The target is the sulfurtransferase complex subunit TusB from Acinetobacter.

Target sequence: MNNTIYLIQTSFASTASALNKVQQVFVEGDQIVIMGEALSALTSENMRSFQSYYCLNNERTLLNPDLSSAIIPLDYSVFADLVLQYKRSVSFK

Starting nanobody, numbered sequentially along its chain: QLQLVESGGGLVQAGGSMRLSCAASRNTGSLYVGWHRQAPGKQRELVAKIYYGSTNYADSVKGRFTISRDNTKNTVYLQMNSLKVEDTAVYYCAAYLPNNVLSYWGQGTQVTVSS

The predicted pose of the binder on its target:
């Protein structure tokens, strides 16, 4: 795809700022994967900007359980296939 | 690379039953798995899909077809009962994300229902 997949690998404190930066450049067809401690920083409020979010299945325990319906868990092999669908991947750390 | 292999197709008389199998090369637990069919001269259409315990069926097959999943065998089944001539098609197994940005397709298996 001629789209971007964003990998949000930021610290707890930096995650909301990273999502705001993505919002400034996000276009239809782009995707967002939340990884590591960034999952713990998600709230219903900071997730309002995008229609879909992904995470790694083995990291779901970092996410507030109340938000589990708002994120799509990926097995690692599916995550790898998904990333390869995109021309660009941009990581926020 | 996820591979999907269909089996169980063939020739069956109208009113008969048939079970299709879709064997996945690895766990598909995070994916929708569905059966699609394409009759000659028609567009491919969804027949049934399953995601965890949730199932969905095309109106034309409700009450006659049942989709099920056995995660211990990485296999999804389509039980087809009360078959009609209009069920004749190539049946494809597919696995995909809920928002359909990624999909995997099998090669298809022919089902032919004779009167």
């Amino acid at each position: 795809m001629n789209n971007t997949i964003y990998l949000i690998q930021t610290s707890f404190a930096s995650t909301a700022s990273a999502l705001n930066k993505v919002q400034q450049v996000f276009v239809e067809g782009d995707q967002i994967v939340i990884m590591g401690e960034a999952l713990s920083a998600l709230t219903s409020e900071n997730m309002r900007s995008f229609q879909s979010y992904y995470c790694l299945n083995n990291e779901r325990t970092l996410l507030n359980p109340d938000l589990s319906s708002a994120i799509i868990p990926l097995d690692y092999s599916v995550f790898a296939d998904l990333v390869l669908q995109y021309k660009r991947s941009v990581s926020f750390k | 690379q996820l591979q999907l292999v269909e089996s169980g197709g063939g020739l069956v008389q109208a009113g008969g039953s048939m079970r299709l199998s879709c064997a996945a090369s690895r766990n598909t637990g995070s994916l929708y798995v569905g059966w699609h069919r394409q009759a000659p001269g028609k567009q491919r259409e969804l027949v049934a899909k399953i995601y965890y315990g949730s199932t969905n069926y095309a109106d034309s097959v409700k009450g006659r077809f049942t989709i099920s999943r056995d995660n211990t065998k990485n296999t999804v089944y389509l039980q087809m009962n009360s078959l009609k001539v209009e069920d004749t098609a190539v049946y494809y197994c597919a696995a995909y994300l809920p928002n359909n940005v990624l999909s995997y397709w099998g090669q298809g298996t022919q089902v032919t229902v004779s009167s």

All structures and binding outcomes here are predictions from modeling, not measurements.

## Design 1

How does T28S, in the binder's CDR1, compare with the starting nanobody, which serves as the template?

Result: It is predicted to bind about equally well, and the template stays. T28 has no stable contact, while the smaller S28 grazes target D75. Binder N27 also settles against D75 and the G29 backbone hydrogen-bonds to it, without evident benefit.

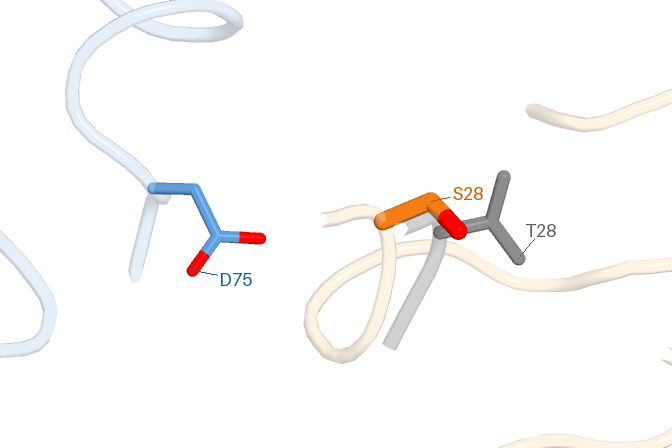
T28S is shown near target D75, with the old side chain gray, the new one orange and the target blue. Here and below, any dashes link polar atoms that lie close in one sampled model; the discussion ignores those that don't recur across predictions.

## Design 2

What follows from G29R + Y104A, in CDR1 and CDR3?

Result: The calculation strongly disfavors the pair. In the template, G29 skims target D75, and Y104 lies against target D81 and hydrogen-bonds to it. The variant cannot be placed reliably. Alanine lacks both ring and hydroxyl, a plausible cost, though the bulky arginine may contribute.

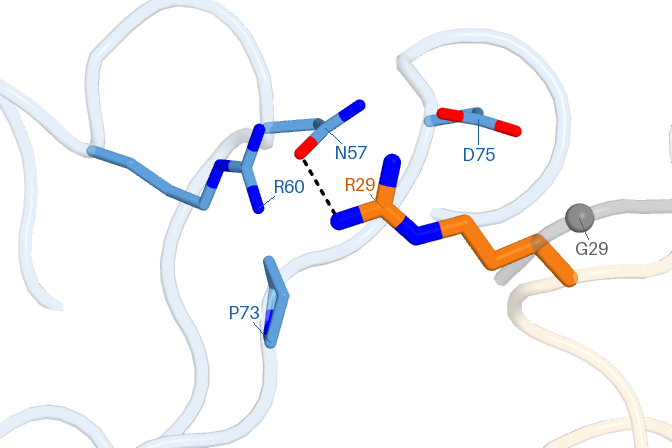
G29R is shown with target N57, R60, P73 and D75.

## Design 3

Does V33M + N56S, in CDR1 and CDR2, change the prediction?

Result: The design performs about the same in silico and is not kept. Neither position steadily touches the target before or after, which may explain why both replacements are tolerated.

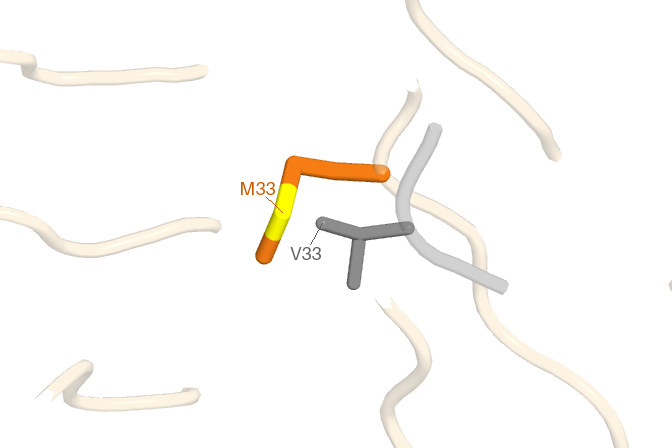
V33M is shown with no target residue close enough to draw.

## Design 4

How does the CDR3 pair P98T + Y104L fare?

Result: It is expected to be a far weaker binder, and no dependable complex emerges. Threonine replaces a rigid proline that rests on target I72. Leucine retains hydrophobic bulk but cannot reproduce tyrosine's hydrogen bond to target D81. Either loss could matter.

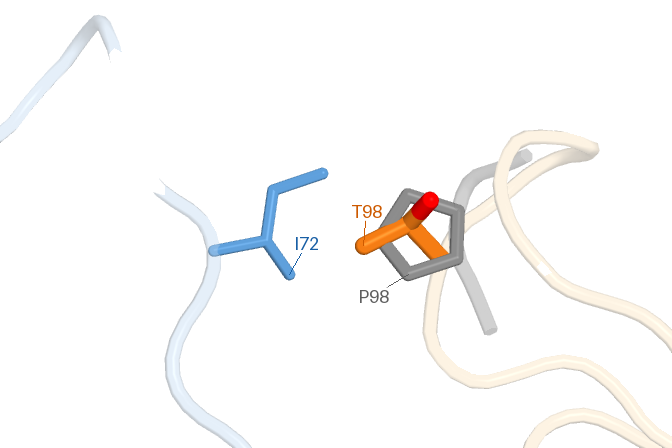
P98T is shown beside target I72.

## Design 5

What is the effect of G29N + S30R in CDR1?

Result: Predicted binding is essentially unchanged, so the template remains. S30 hydrogen-bonds to target D75, whereas R30 forms a salt bridge with it and lies against both D75 and target N57. It also approaches target R60, where repulsion may offset the gain. N29 loses glycine's faint contact with D75, and binder V101 moves against target Q31.

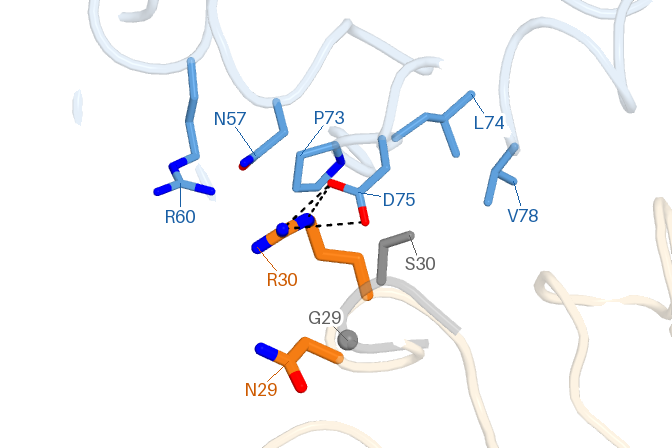
G29N + S30R is shown with target N57, R60, P73, L74, D75 and V78.

## Design 6

What does Y104S do on its own in CDR3?

Result: It underperforms badly in silico, leaving no trustworthy binding arrangement. Serine keeps a hydroxyl but is probably too short to reach target D81, and it has no ring to lay against that residue. This single replacement shows that losing Y104 can be enough for a large predicted drop.

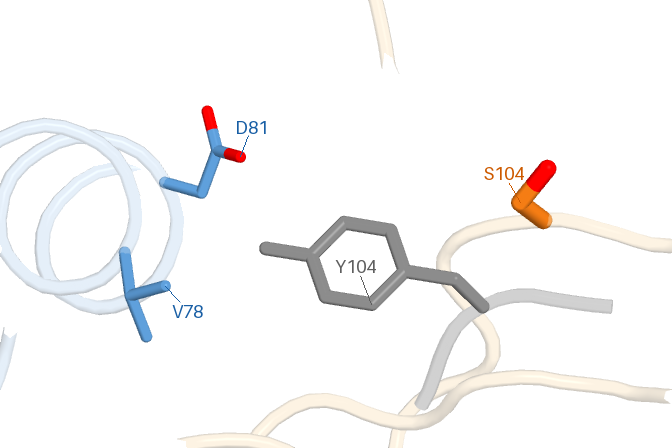
Y104S is shown with target V78 and D81.

## Design 7

How does the calculation treat L31R + Y104G, spanning CDR1 and CDR3?

Result: The design is heavily disfavored, and its placement is uncertain. Arginine puts a charge where L31 meets the nonpolar target V78, while glycine removes the side chain that engages target D81. Losing Y104 could suffice, so the cost of L31R is unknown.

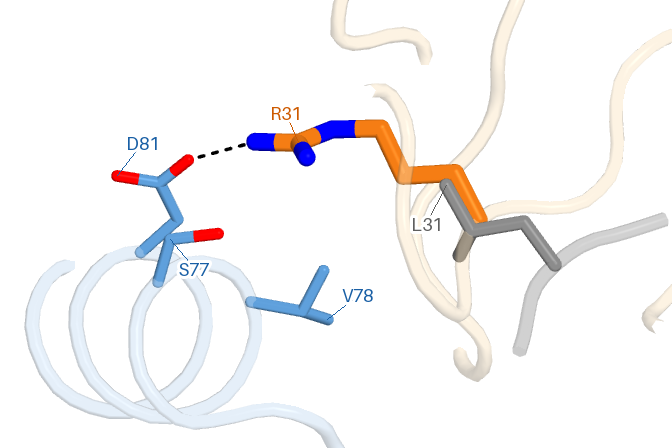
L31R is shown with target S77, V78 and D81.

## Design 8

Where does N99K + Y104H, in CDR3, stand against the template?

Result: It is predicted to bind worse. K99 trades a light touch on target Y54 for a hydrogen bond to target Q51, but H104 loses tyrosine's hold on target D81. Binder S30 and Y52 gain packing with target D75 and P73, respectively, while binder R26 loses its packing with target S77. The gains apparently fail to cover the losses.

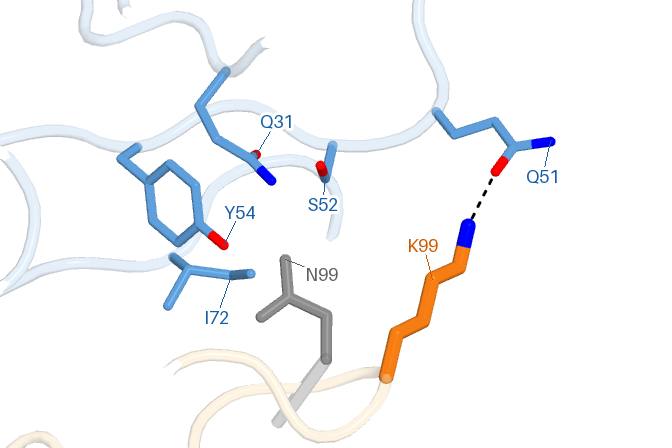
N99K is shown with target Q31, Q51, S52, Y54 and I72.

## Design 9

What happens with S30H + L97W, which adds rings to CDR1 and CDR3?

Result: A much weaker binder is expected, with no reliable fit to the target. L97 nestles among target Y54, L74 and L82, a hydrophobic patch that may be too tight for tryptophan. Histidine could also disrupt the hydrogen bond from S30 to target D75.

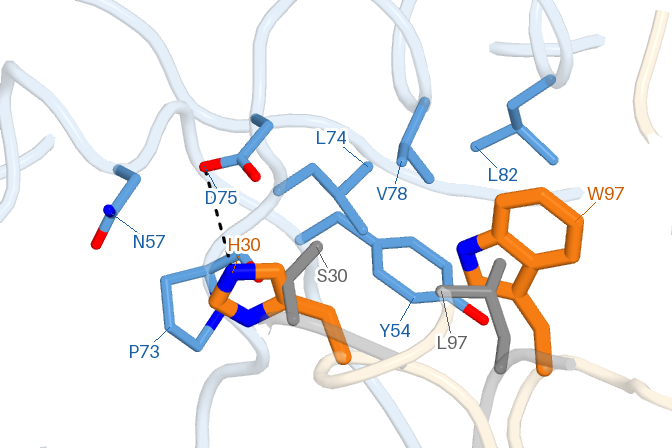
S30H + L97W is shown with target Y54, N57, P73, L74, D75, V78 and L82.

## Design 10

How do the neighboring CDR3 replacements V101F + L102V perform?

Result: They underperform by a wide margin in silico, and the new contacts cannot be trusted. V101 lightly brushes target M1, Q31, Y54, L82, Q85 and Y86, while L102 sits against target D81, L82 and Q85. Phenylalanine may crowd the first site, and valine may fall short of the second.

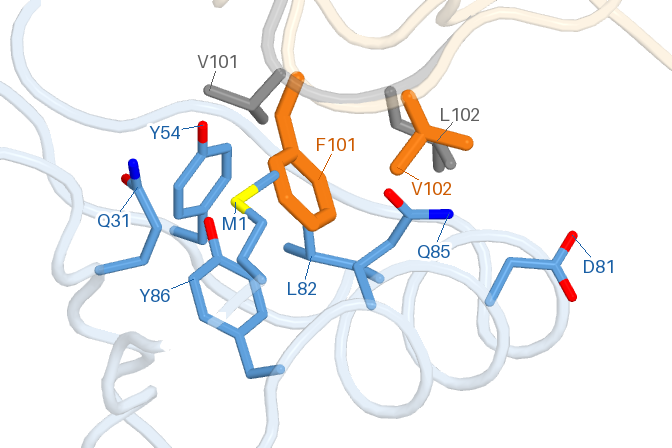
V101F + L102V is laid onto the template's pose, with target M1, Q31, Y54, D81, L82, Q85 and Y86.

## Design 11

What comes of S30T + N99D, in CDR1 and CDR3?

Result: The pair is predicted to bind better and becomes the template. T30 keeps the hydrogen bond to target D75 and, with its extra methyl group, fits against target N57 and D75. Where N99 only grazes target Y54, D99 hydrogen-bonds to it and presses against both Y54 and target I72. A carboxylate is a good partner for a tyrosine hydroxyl, but either replacement could account for the gain.

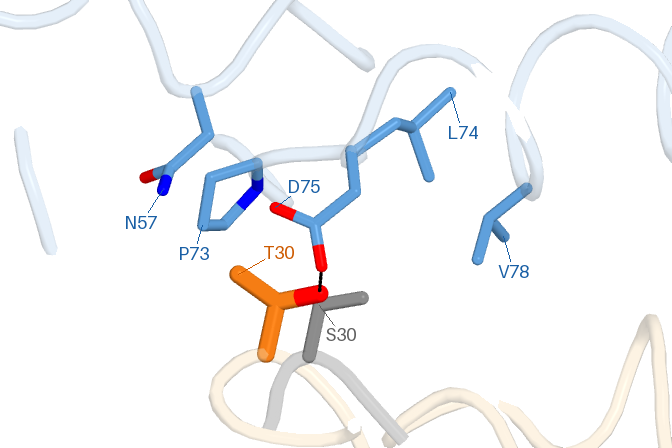
S30T is shown with target N57, P73, L74, D75 and V78.

## Design 12

How does this template respond to L31F + L102V, in CDR1 and CDR3?

Result: Predicted binding is far worse, and the modeled complex is unreliable. L31 contacts target V78, and L102 contacts target D81 and Q85. Both replacements remain hydrophobic, which suggests that shape matters at one or both sites along this target helix.

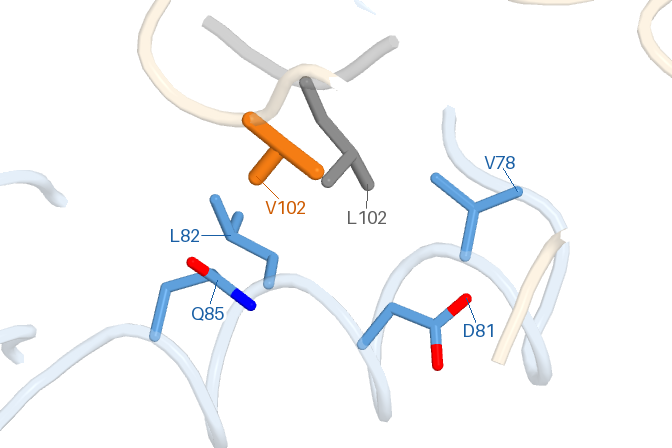
L102V is shown with target V78, D81, L82 and Q85.

## Design 13

What if both leucines become aromatic, in L31Y + L102W?

Result: The calculation sharply disfavors this design and finds no convincing placement. The larger rings may not fit where L31 meets target V78 and L102 meets target D81 and Q85, though their effects cannot be separated.

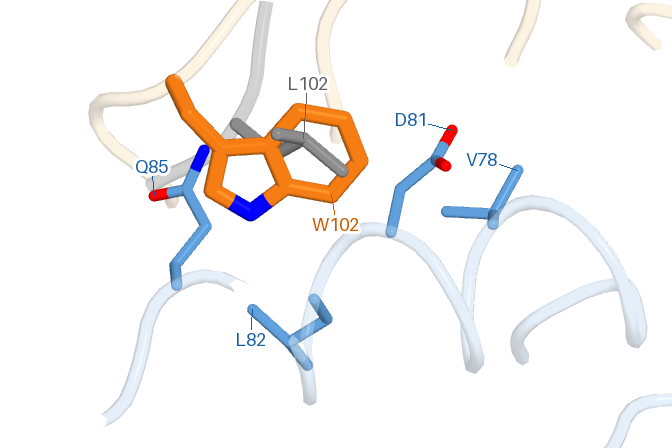
L102W is laid onto the template's pose, with target V78, D81, L82 and Q85.

## Design 14

How does T30Y + L31I, within CDR1, compare?

Result: It greatly underperforms the template in silico, with no well-defined binding mode. Tyrosine is probably too long to reproduce threonine's fit with target N57 and D75. Isoleucine branches nearer the backbone than leucine and may meet target V78 less comfortably.

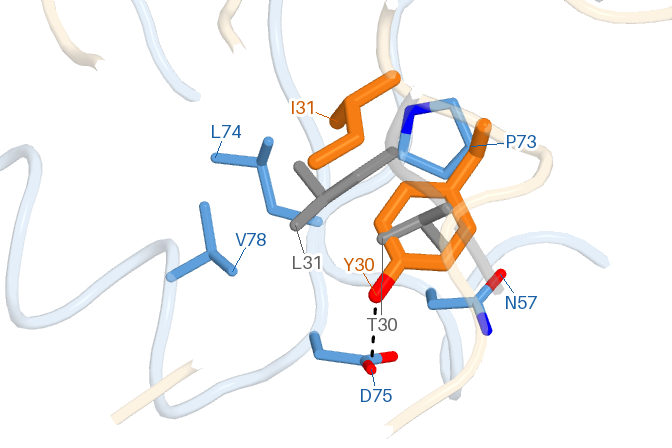
T30Y + L31I is shown with target N57, P73, L74, D75 and V78.

## Design 15

What does the single CDR3 replacement Y96W do?

Result: It outperforms the template in silico and is carried forward. Neither ring makes a lasting target contact, but binder L102 regains its packing against target L82. Tryptophan may therefore act indirectly, by supporting the shape of CDR3.

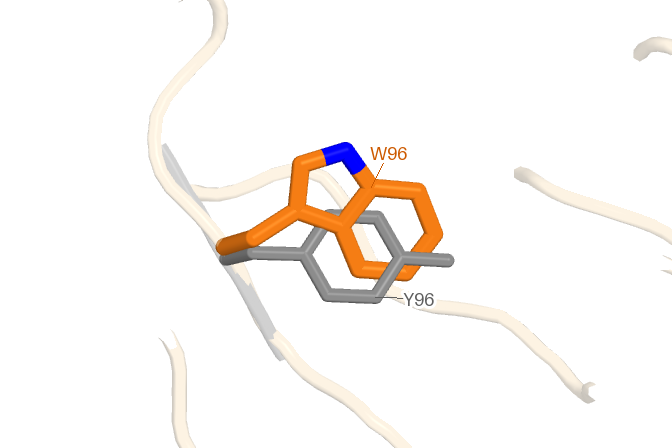
Y96W is shown with no target residue near enough to draw.

## Design 16

What follows when N27K + S103D adds charges to CDR1 and CDR3?

Result: Favored by the calculation, this design becomes the template. K27, like N27, only skims target D75, and position 103 has no stable target contact either way. Lysine might be attracted to the acidic D75, but the contacts do not explain the improvement.

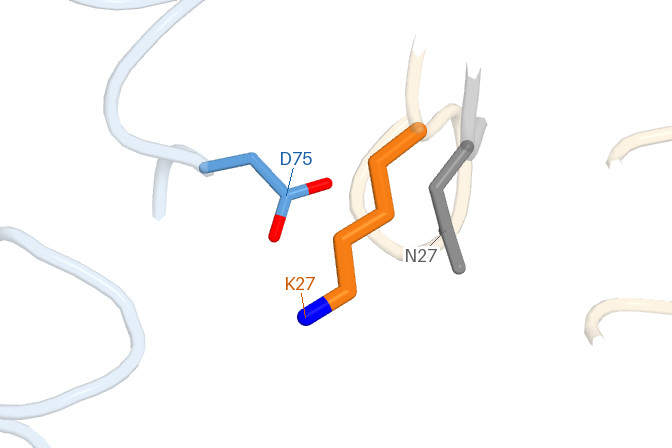
N27K is shown near target D75.

## Design 17

How does L31F + Y104H, in CDR1 and CDR3, turn out?

Result: It is expected to be a far weaker binder and is not kept. F31 still rests on target V78, but H104 loses the hydrogen bond to target D81 and hardly reaches it. Binder T30 loses a hydrogen bond to target D75 and gains one to the backbone of target P73. Binder Y52 gains a hydrogen bond to target N57, and binder L102 meets target Q85. The weakened hold on both aspartates plausibly outweighs these additions.

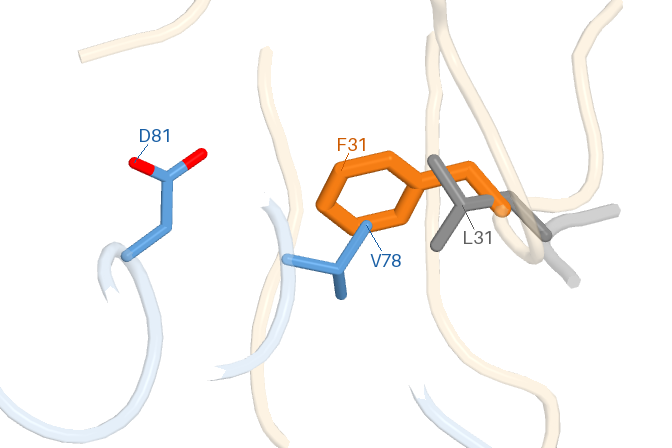
L31F is shown with target V78 and D81.

## What TusB asks of a binder

The best overall is design 16, which carries N27K + S30T + Y96W + N99D + S103D. It is predicted to bind far better than the starting nanobody, with moderate confidence in its modeled interface.

Final sequence: QLQLVESGGGLVQAGGSMRLSCAASRKTGTLYVGWHRQAPGKQRELVAKIYYGSTNYADSVKGRFTISRDNTKNTVYLQMNSLKVEDTAVYYCAAWLPDNVLDYWGQGTQVTVSS

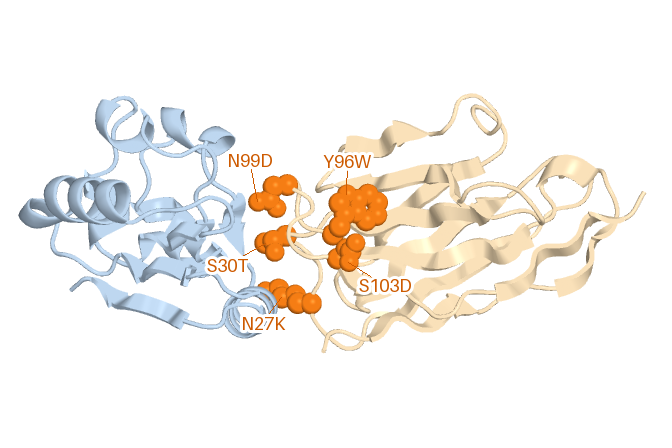
The final complex is shown with the target pale blue, the binder pale orange and the side chains that differ from the start as orange spheres.

The predictions favor a binder that engages target D75 and D81. Binder Y104 supplies a ring and a hydrogen bond to D81, while binder R26 forms a salt bridge with it and lies against target S77. A small hydroxyl side chain at binder position 30 suits D75. Threonine there is favored together with D99, which bonds to target Y54.

The preferred nonpolar contacts use moderately sized side chains: binder L31 on target V78, L97 on L74, P98 on I72 and L102 on L82. Binder W96 and the pair K27 and D103 are also favored, despite little or no direct contact.

The calculations argue against shrinking Y104 or reshaping the three leucines, although the leucine evidence comes entirely from paired replacements. Extra contacts alone do not assure better predicted binding, especially when the hold on target D81 is weakened.